The target is a DUF104 domain-containing protein from Deinococcus.

Target sequence: MVLKTEVYRGKTIEVRAVAAHEPEVVGSGVVGSMVEVLIDGQATAGPQPLPTLDVMEIYLQSARNHIDHTQ

Starting antibody Fv, with heavy (HC) and light (LC) chains each numbered sequentially: VH: EVQLLESGGGLVQPGGSLRLSCAASGFYGILSYDNWVRQAPGKGLEWVSSIEIPSGGTYYADSLKGRFTISRDNSKNTLYLQMNSLRAEDTAVYYCARSKPLYIDIWGQGTLVTVSS VL: QSVLTQPPSASGTPGQRVTISCTGTSSNVDALPSVSWYQQLPGTAPKLLIYGNSLRASGVPNRFSGSKSGTSASLAISGLRSEDFADYYCGTLDSSSWSWVFGGGTRLEIK

All structures and effects here come from computation, not from experiment.

## Mutant 1: LC P33F

Against the target, LC P33F is predicted to perform far better than the starting design. In CDR-L1, proline lies against target D54, V55 and I58, while phenylalanine keeps only D54 and I58. The binder also shifts. HC I30 gains a backbone hydrogen bond to target A45 and contact with H66, and HC L31 reaches target S62, although some contacts elsewhere lapse. The benefit may owe more to this repositioning than to the ring itself. The swap is carried forward.

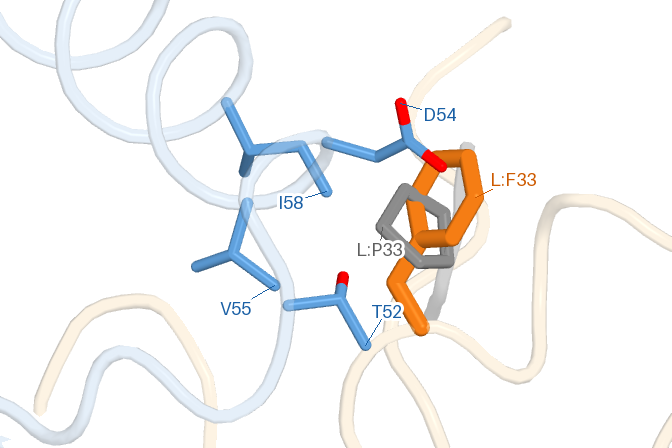
LC P33F beside target D54, V55 and I58, with the old side chain gray, the new one orange and target residues blue. Here and below, any dashes link polar atoms that lie close in one sampled model; the text goes by what most predictions agree on, which may be fewer bonds.

## Mutant 2: HC E52P

With HC E52P, binding holds steady, per the model. This CDR-H2 glutamate rests against target H66 and hydrogen-bonds to it. Proline cannot make that bond and meets target N65 instead. New hydrogen bonds, from HC Y33 to target S62 and from the HC S55 backbone to target N65, may offset the loss. Glutamate stays.

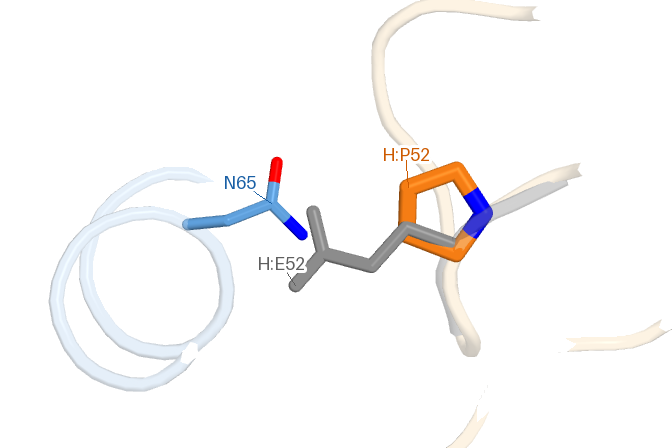
HC E52P near target N65, with the old binder overlaid on the new pose.

## Mutant 3: HC Y59F

The HC Y59F mutant is expected to associate as readily as the best design so far. The CDR-H2 tyrosine only grazes target N65 and H69, and phenylalanine still grazes N65. The hydroxyl seems to add little in this pose. The swap is not kept.

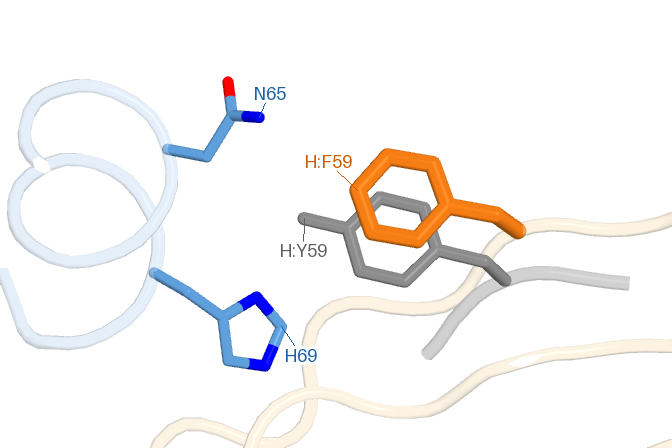
HC Y59F with target N65 and H69.

## Mutant 4: HC G57A

HC G57A makes the binder stickier toward the target in the model. Glycine in CDR-H2 hardly reaches target H69, whereas alanine's methyl group can settle against it. HC P54 and S55 also gain contact with target H66, and HC L31 with target V37. The methyl probably fills a small gap and may steady the loop. This becomes the best design so far.

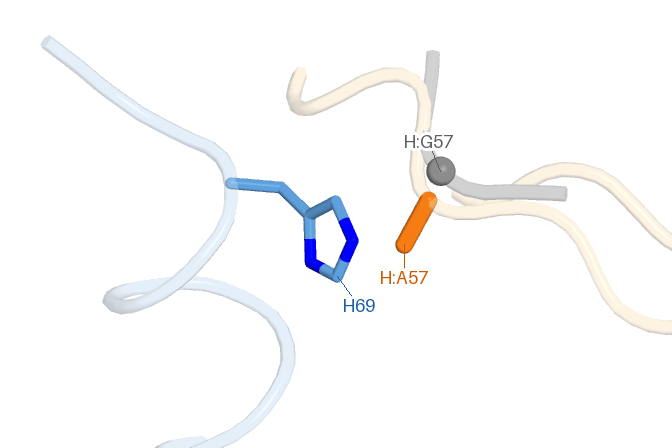
HC G57A next to target H69.

## Mutant 5: HC I30V

HC I30V is predicted to perform worse than the best design so far. The CDR-H1 isoleucine spans target L38, I39, Q42, A43, T44 and H66. Valine, one carbon shorter, keeps only T44 and H66, though its backbone bonds to target A45. HC P54 also loses target H66. These losses may contribute, and the swap is dropped.

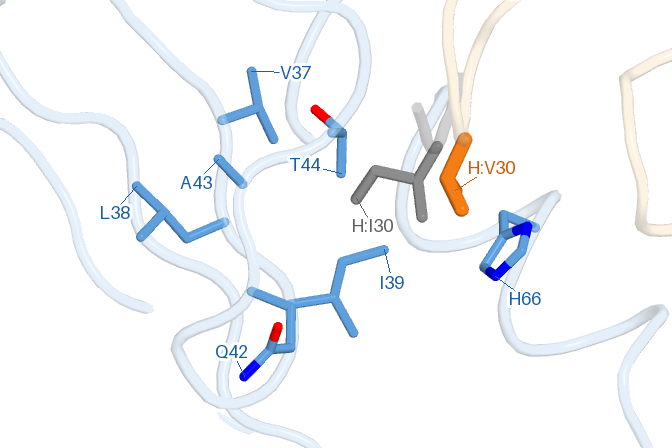
HC I30V among target L38, I39, Q42, A43, T44 and H66.

## Mutant 6: HC I30A

Modelled binding is about unchanged with HC I30A. Of isoleucine's six partners, alanine keeps only target T44, along with a backbone bond to A45. It gives up more than valine yet fares better, so lost side-chain packing alone cannot explain the two results. Isoleucine remains.

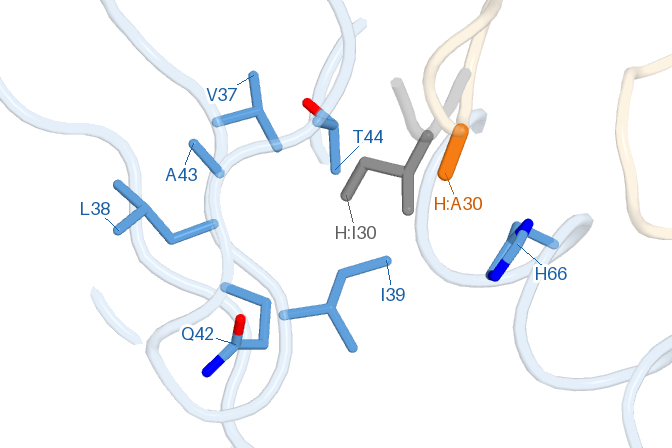
HC I30A among target L38, I39, Q42, A43, T44 and H66.

## Mutant 7: HC S55L

The HC S55L mutant is expected to associate less readily than the best design so far. Serine in CDR-H2 sits against target H66 and H69, but leucine leaves both and just brushes T70. HC P54 loses target H66, and LC F33 loses target I58. The larger side chain may not fit beside the histidines, so serine stays.

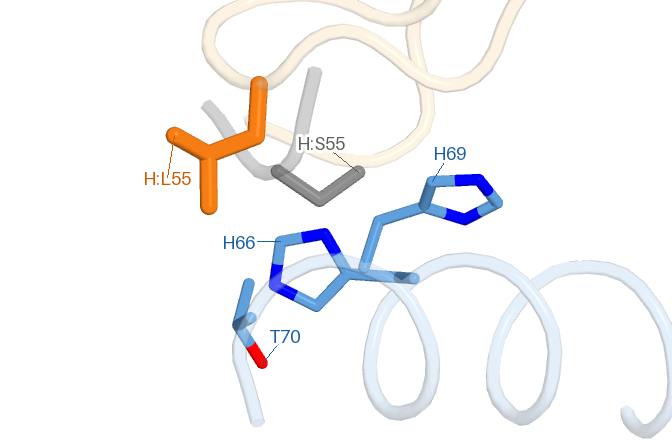
HC S55L near target H66, H69 and T70.

## Mutant 8: HC Y33E

HC Y33E leaves the binder far less sticky in the model. The CDR-H1 tyrosine makes only glancing contact with target S62, and glutamate has no lasting partner. So small a change in contacts does not explain the drop. The ring may support the neighboring loops, or a charge may be costly here. The swap is discarded.

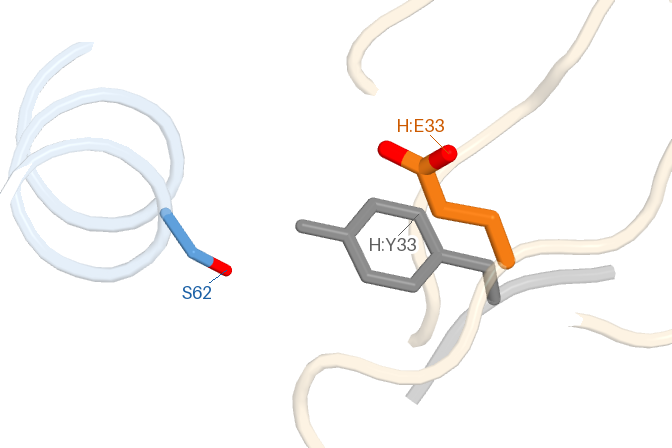
HC Y33E near target S62.

## Mutant 9: HC L31I

HC L31I is predicted to perform worse than the best design so far. This CDR-H1 leucine bridges target V37 on a strand, T44 in a loop, and S62, A63 and H66 on a helix. Isoleucine keeps only T44 and H66, while HC I30 and S55 lose target H66. The two side chains are equal in size, so branching nearer the backbone probably spoils the fit. Leucine is retained.

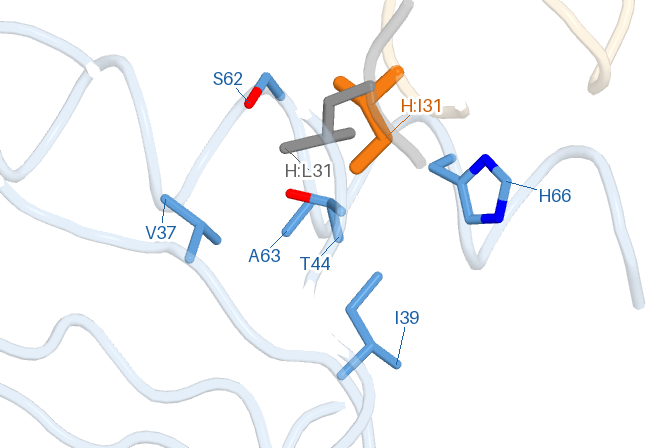
HC L31I among target V37, T44, S62, A63 and H66.

## Mutant 10: HC E52A

With HC E52A, binding drops sharply, per the model, which cannot place the binder with confidence. Alanine lacks the carboxylate that bonds to target H66, but its own contacts are uncertain. Proline was tolerated without that bond, perhaps because it supplies a loop shape and compensating contacts that alanine does not. Glutamate stays.

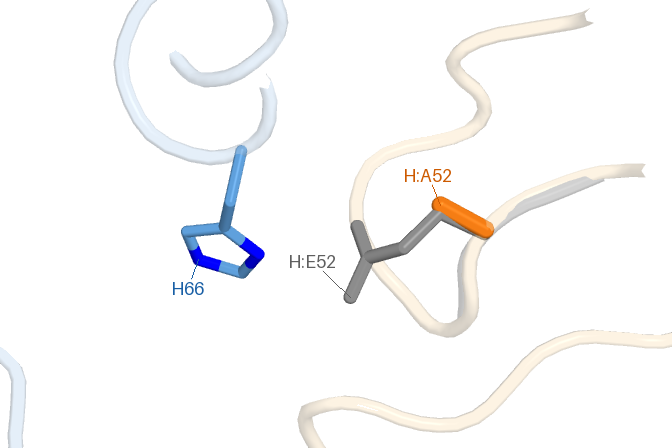
HC E52A near target H66, with the mutant overlaid on the earlier design's pose.

## Mutant 11: HC P101A

The HC P101A mutant is expected to associate far less readily than the best design so far. Both residues lie against target Y59 from CDR-H3. The losses appear in CDR-H2, where HC S55 leaves target H66 and HC Y59 loses a hydrogen bond to target N65. Proline's rigidity may help hold the wider interface in place, and it is kept.

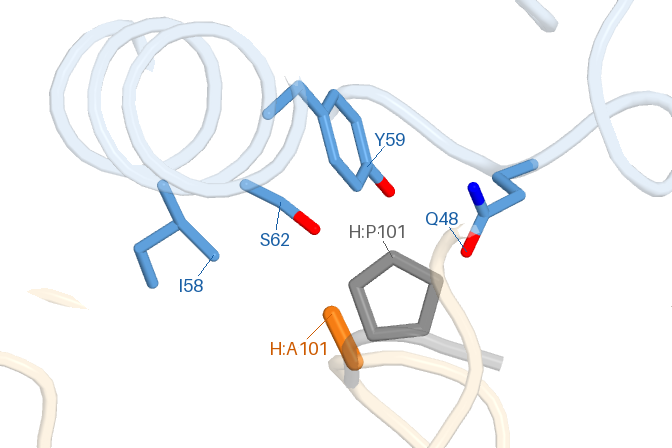
HC P101A with target Q48, I58, Y59 and S62.

## Mutant 12: HC S55I

HC S55I renders the binder far less sticky in the model. Isoleucine keeps serine's contacts with target H66 and H69 and adds T70, but HC P54 loses target H66, as it did with leucine. Both results suggest that hydrophobic bulk here disturbs the loop, even when the residue itself touches more of the target. The swap is dropped.

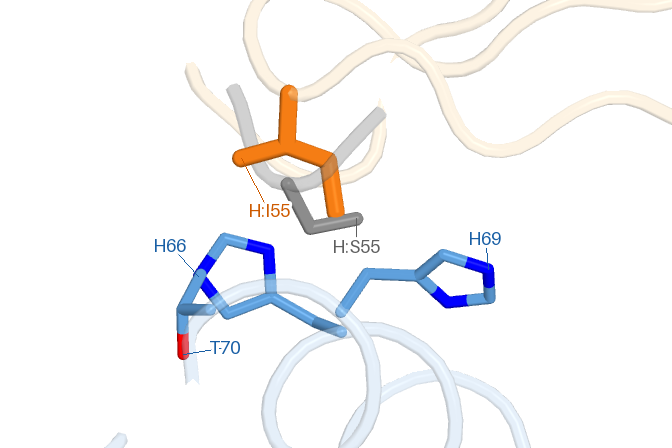
HC S55I beside target H66, H69 and T70.

## Mutant 13: HC Y59T

HC Y59T is predicted to perform worse than the best design so far. In this design the tyrosine hydrogen-bonds to target N65. Threonine makes no lasting contact, and HC P54 and S55 both lose target H66. Phenylalanine was neutral in an earlier background, so the ring may matter more than the hydroxyl. Tyrosine remains.

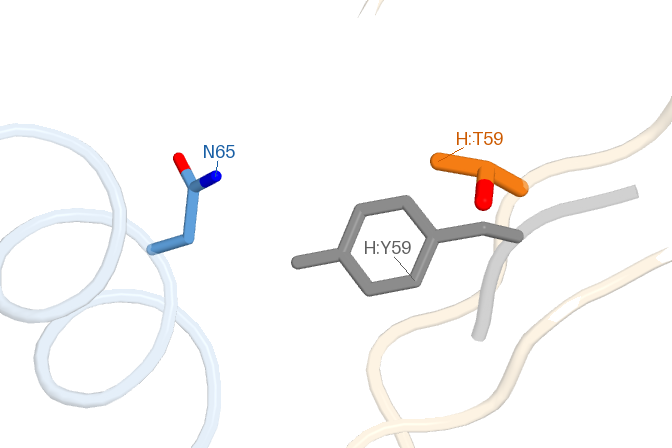
HC Y59T near target N65.

## Mutant 14: HC P54V

With HC P54V, binding rises, per the model. Proline and valine both rest on target H66 from CDR-H2. Elsewhere, HC F27 gains target A45 and HC L31 loses target H66. The contacts offer no clear cause, though valine may free the backbone while preserving a compact nonpolar surface. The swap is carried forward.

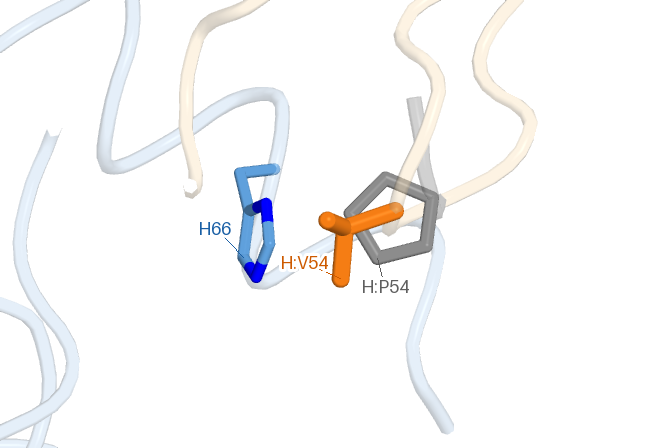
HC P54V against target H66.

## Mutant 15: HC I30F

The HC I30F mutant is expected to associate far less readily than the best design so far. Phenylalanine keeps target Q42, T44 and H66 but gives up L38, I39 and A43, including a backbone hydrogen bond to A43. HC F27 also loses target A45. The ring is probably too bulky to sit where isoleucine does, and the swap is discarded.

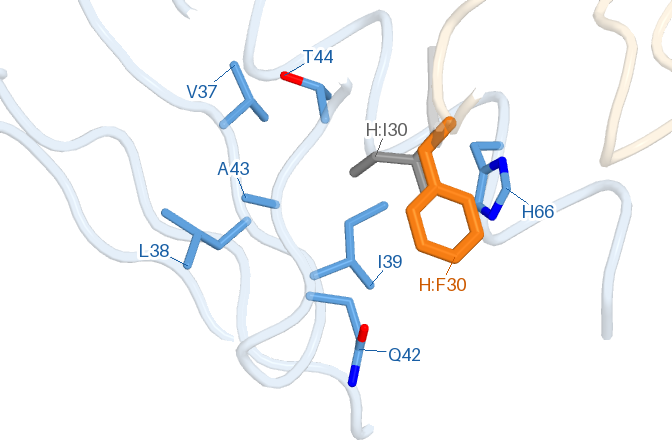
HC I30F among target L38, I39, Q42, A43, T44 and H66.

## The final design

The best design overall combines LC P33F with HC G57A/P54V. It has a confidently modelled interface and is predicted to bind far better than the start.

Final sequence: VH: EVQLLESGGGLVQPGGSLRLSCAASGFYGILSYDNWVRQAPGKGLEWVSSIEIVSGATYYADSLKGRFTISRDNSKNTLYLQMNSLRAEDTAVYYCARSKPLYIDIWGQGTLVTVSS VL: QSVLTQPPSASGTPGQRVTISCTGTSSNVDALFSVSWYQQLPGTAPKLLIYGNSLRASGVPNRFSGSKSGTSASLAISGLRSEDFADYYCGTLDSSSWSWVFGGGTRLEIK

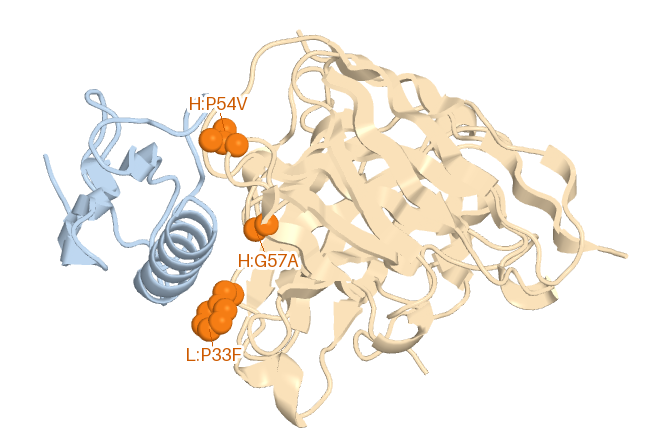
The whole final complex, with the target pale blue, the binder pale orange and the side chains that differ from the start as orange spheres.

## What the target wants

The predictions favor largely nonpolar cover along the target helix from V55 to H69. At its start, LC F33, LC W98 and HC L102 surround target I58, while a rigid HC P101 meets target Y59. At the far end, target H66 and H69 suit compact side chains at HC V54, S55 and A57, together with a hydrogen bond from HC E52.

Beside the helix, the target's V37 to A45 stretch suits the aliphatic pair HC I30 and L31. Shape seems to count for more than size here, and alanine is tolerated at HC 30 although valine is not.

The predictions also favor keeping aromatic rings at HC 33 and 59, despite their sparse contacts. They argue against phenylalanine at HC 30, isoleucine at HC 31, glutamate at HC 33, alanine at HC 52 or 101, and bulky aliphatic side chains at HC 55.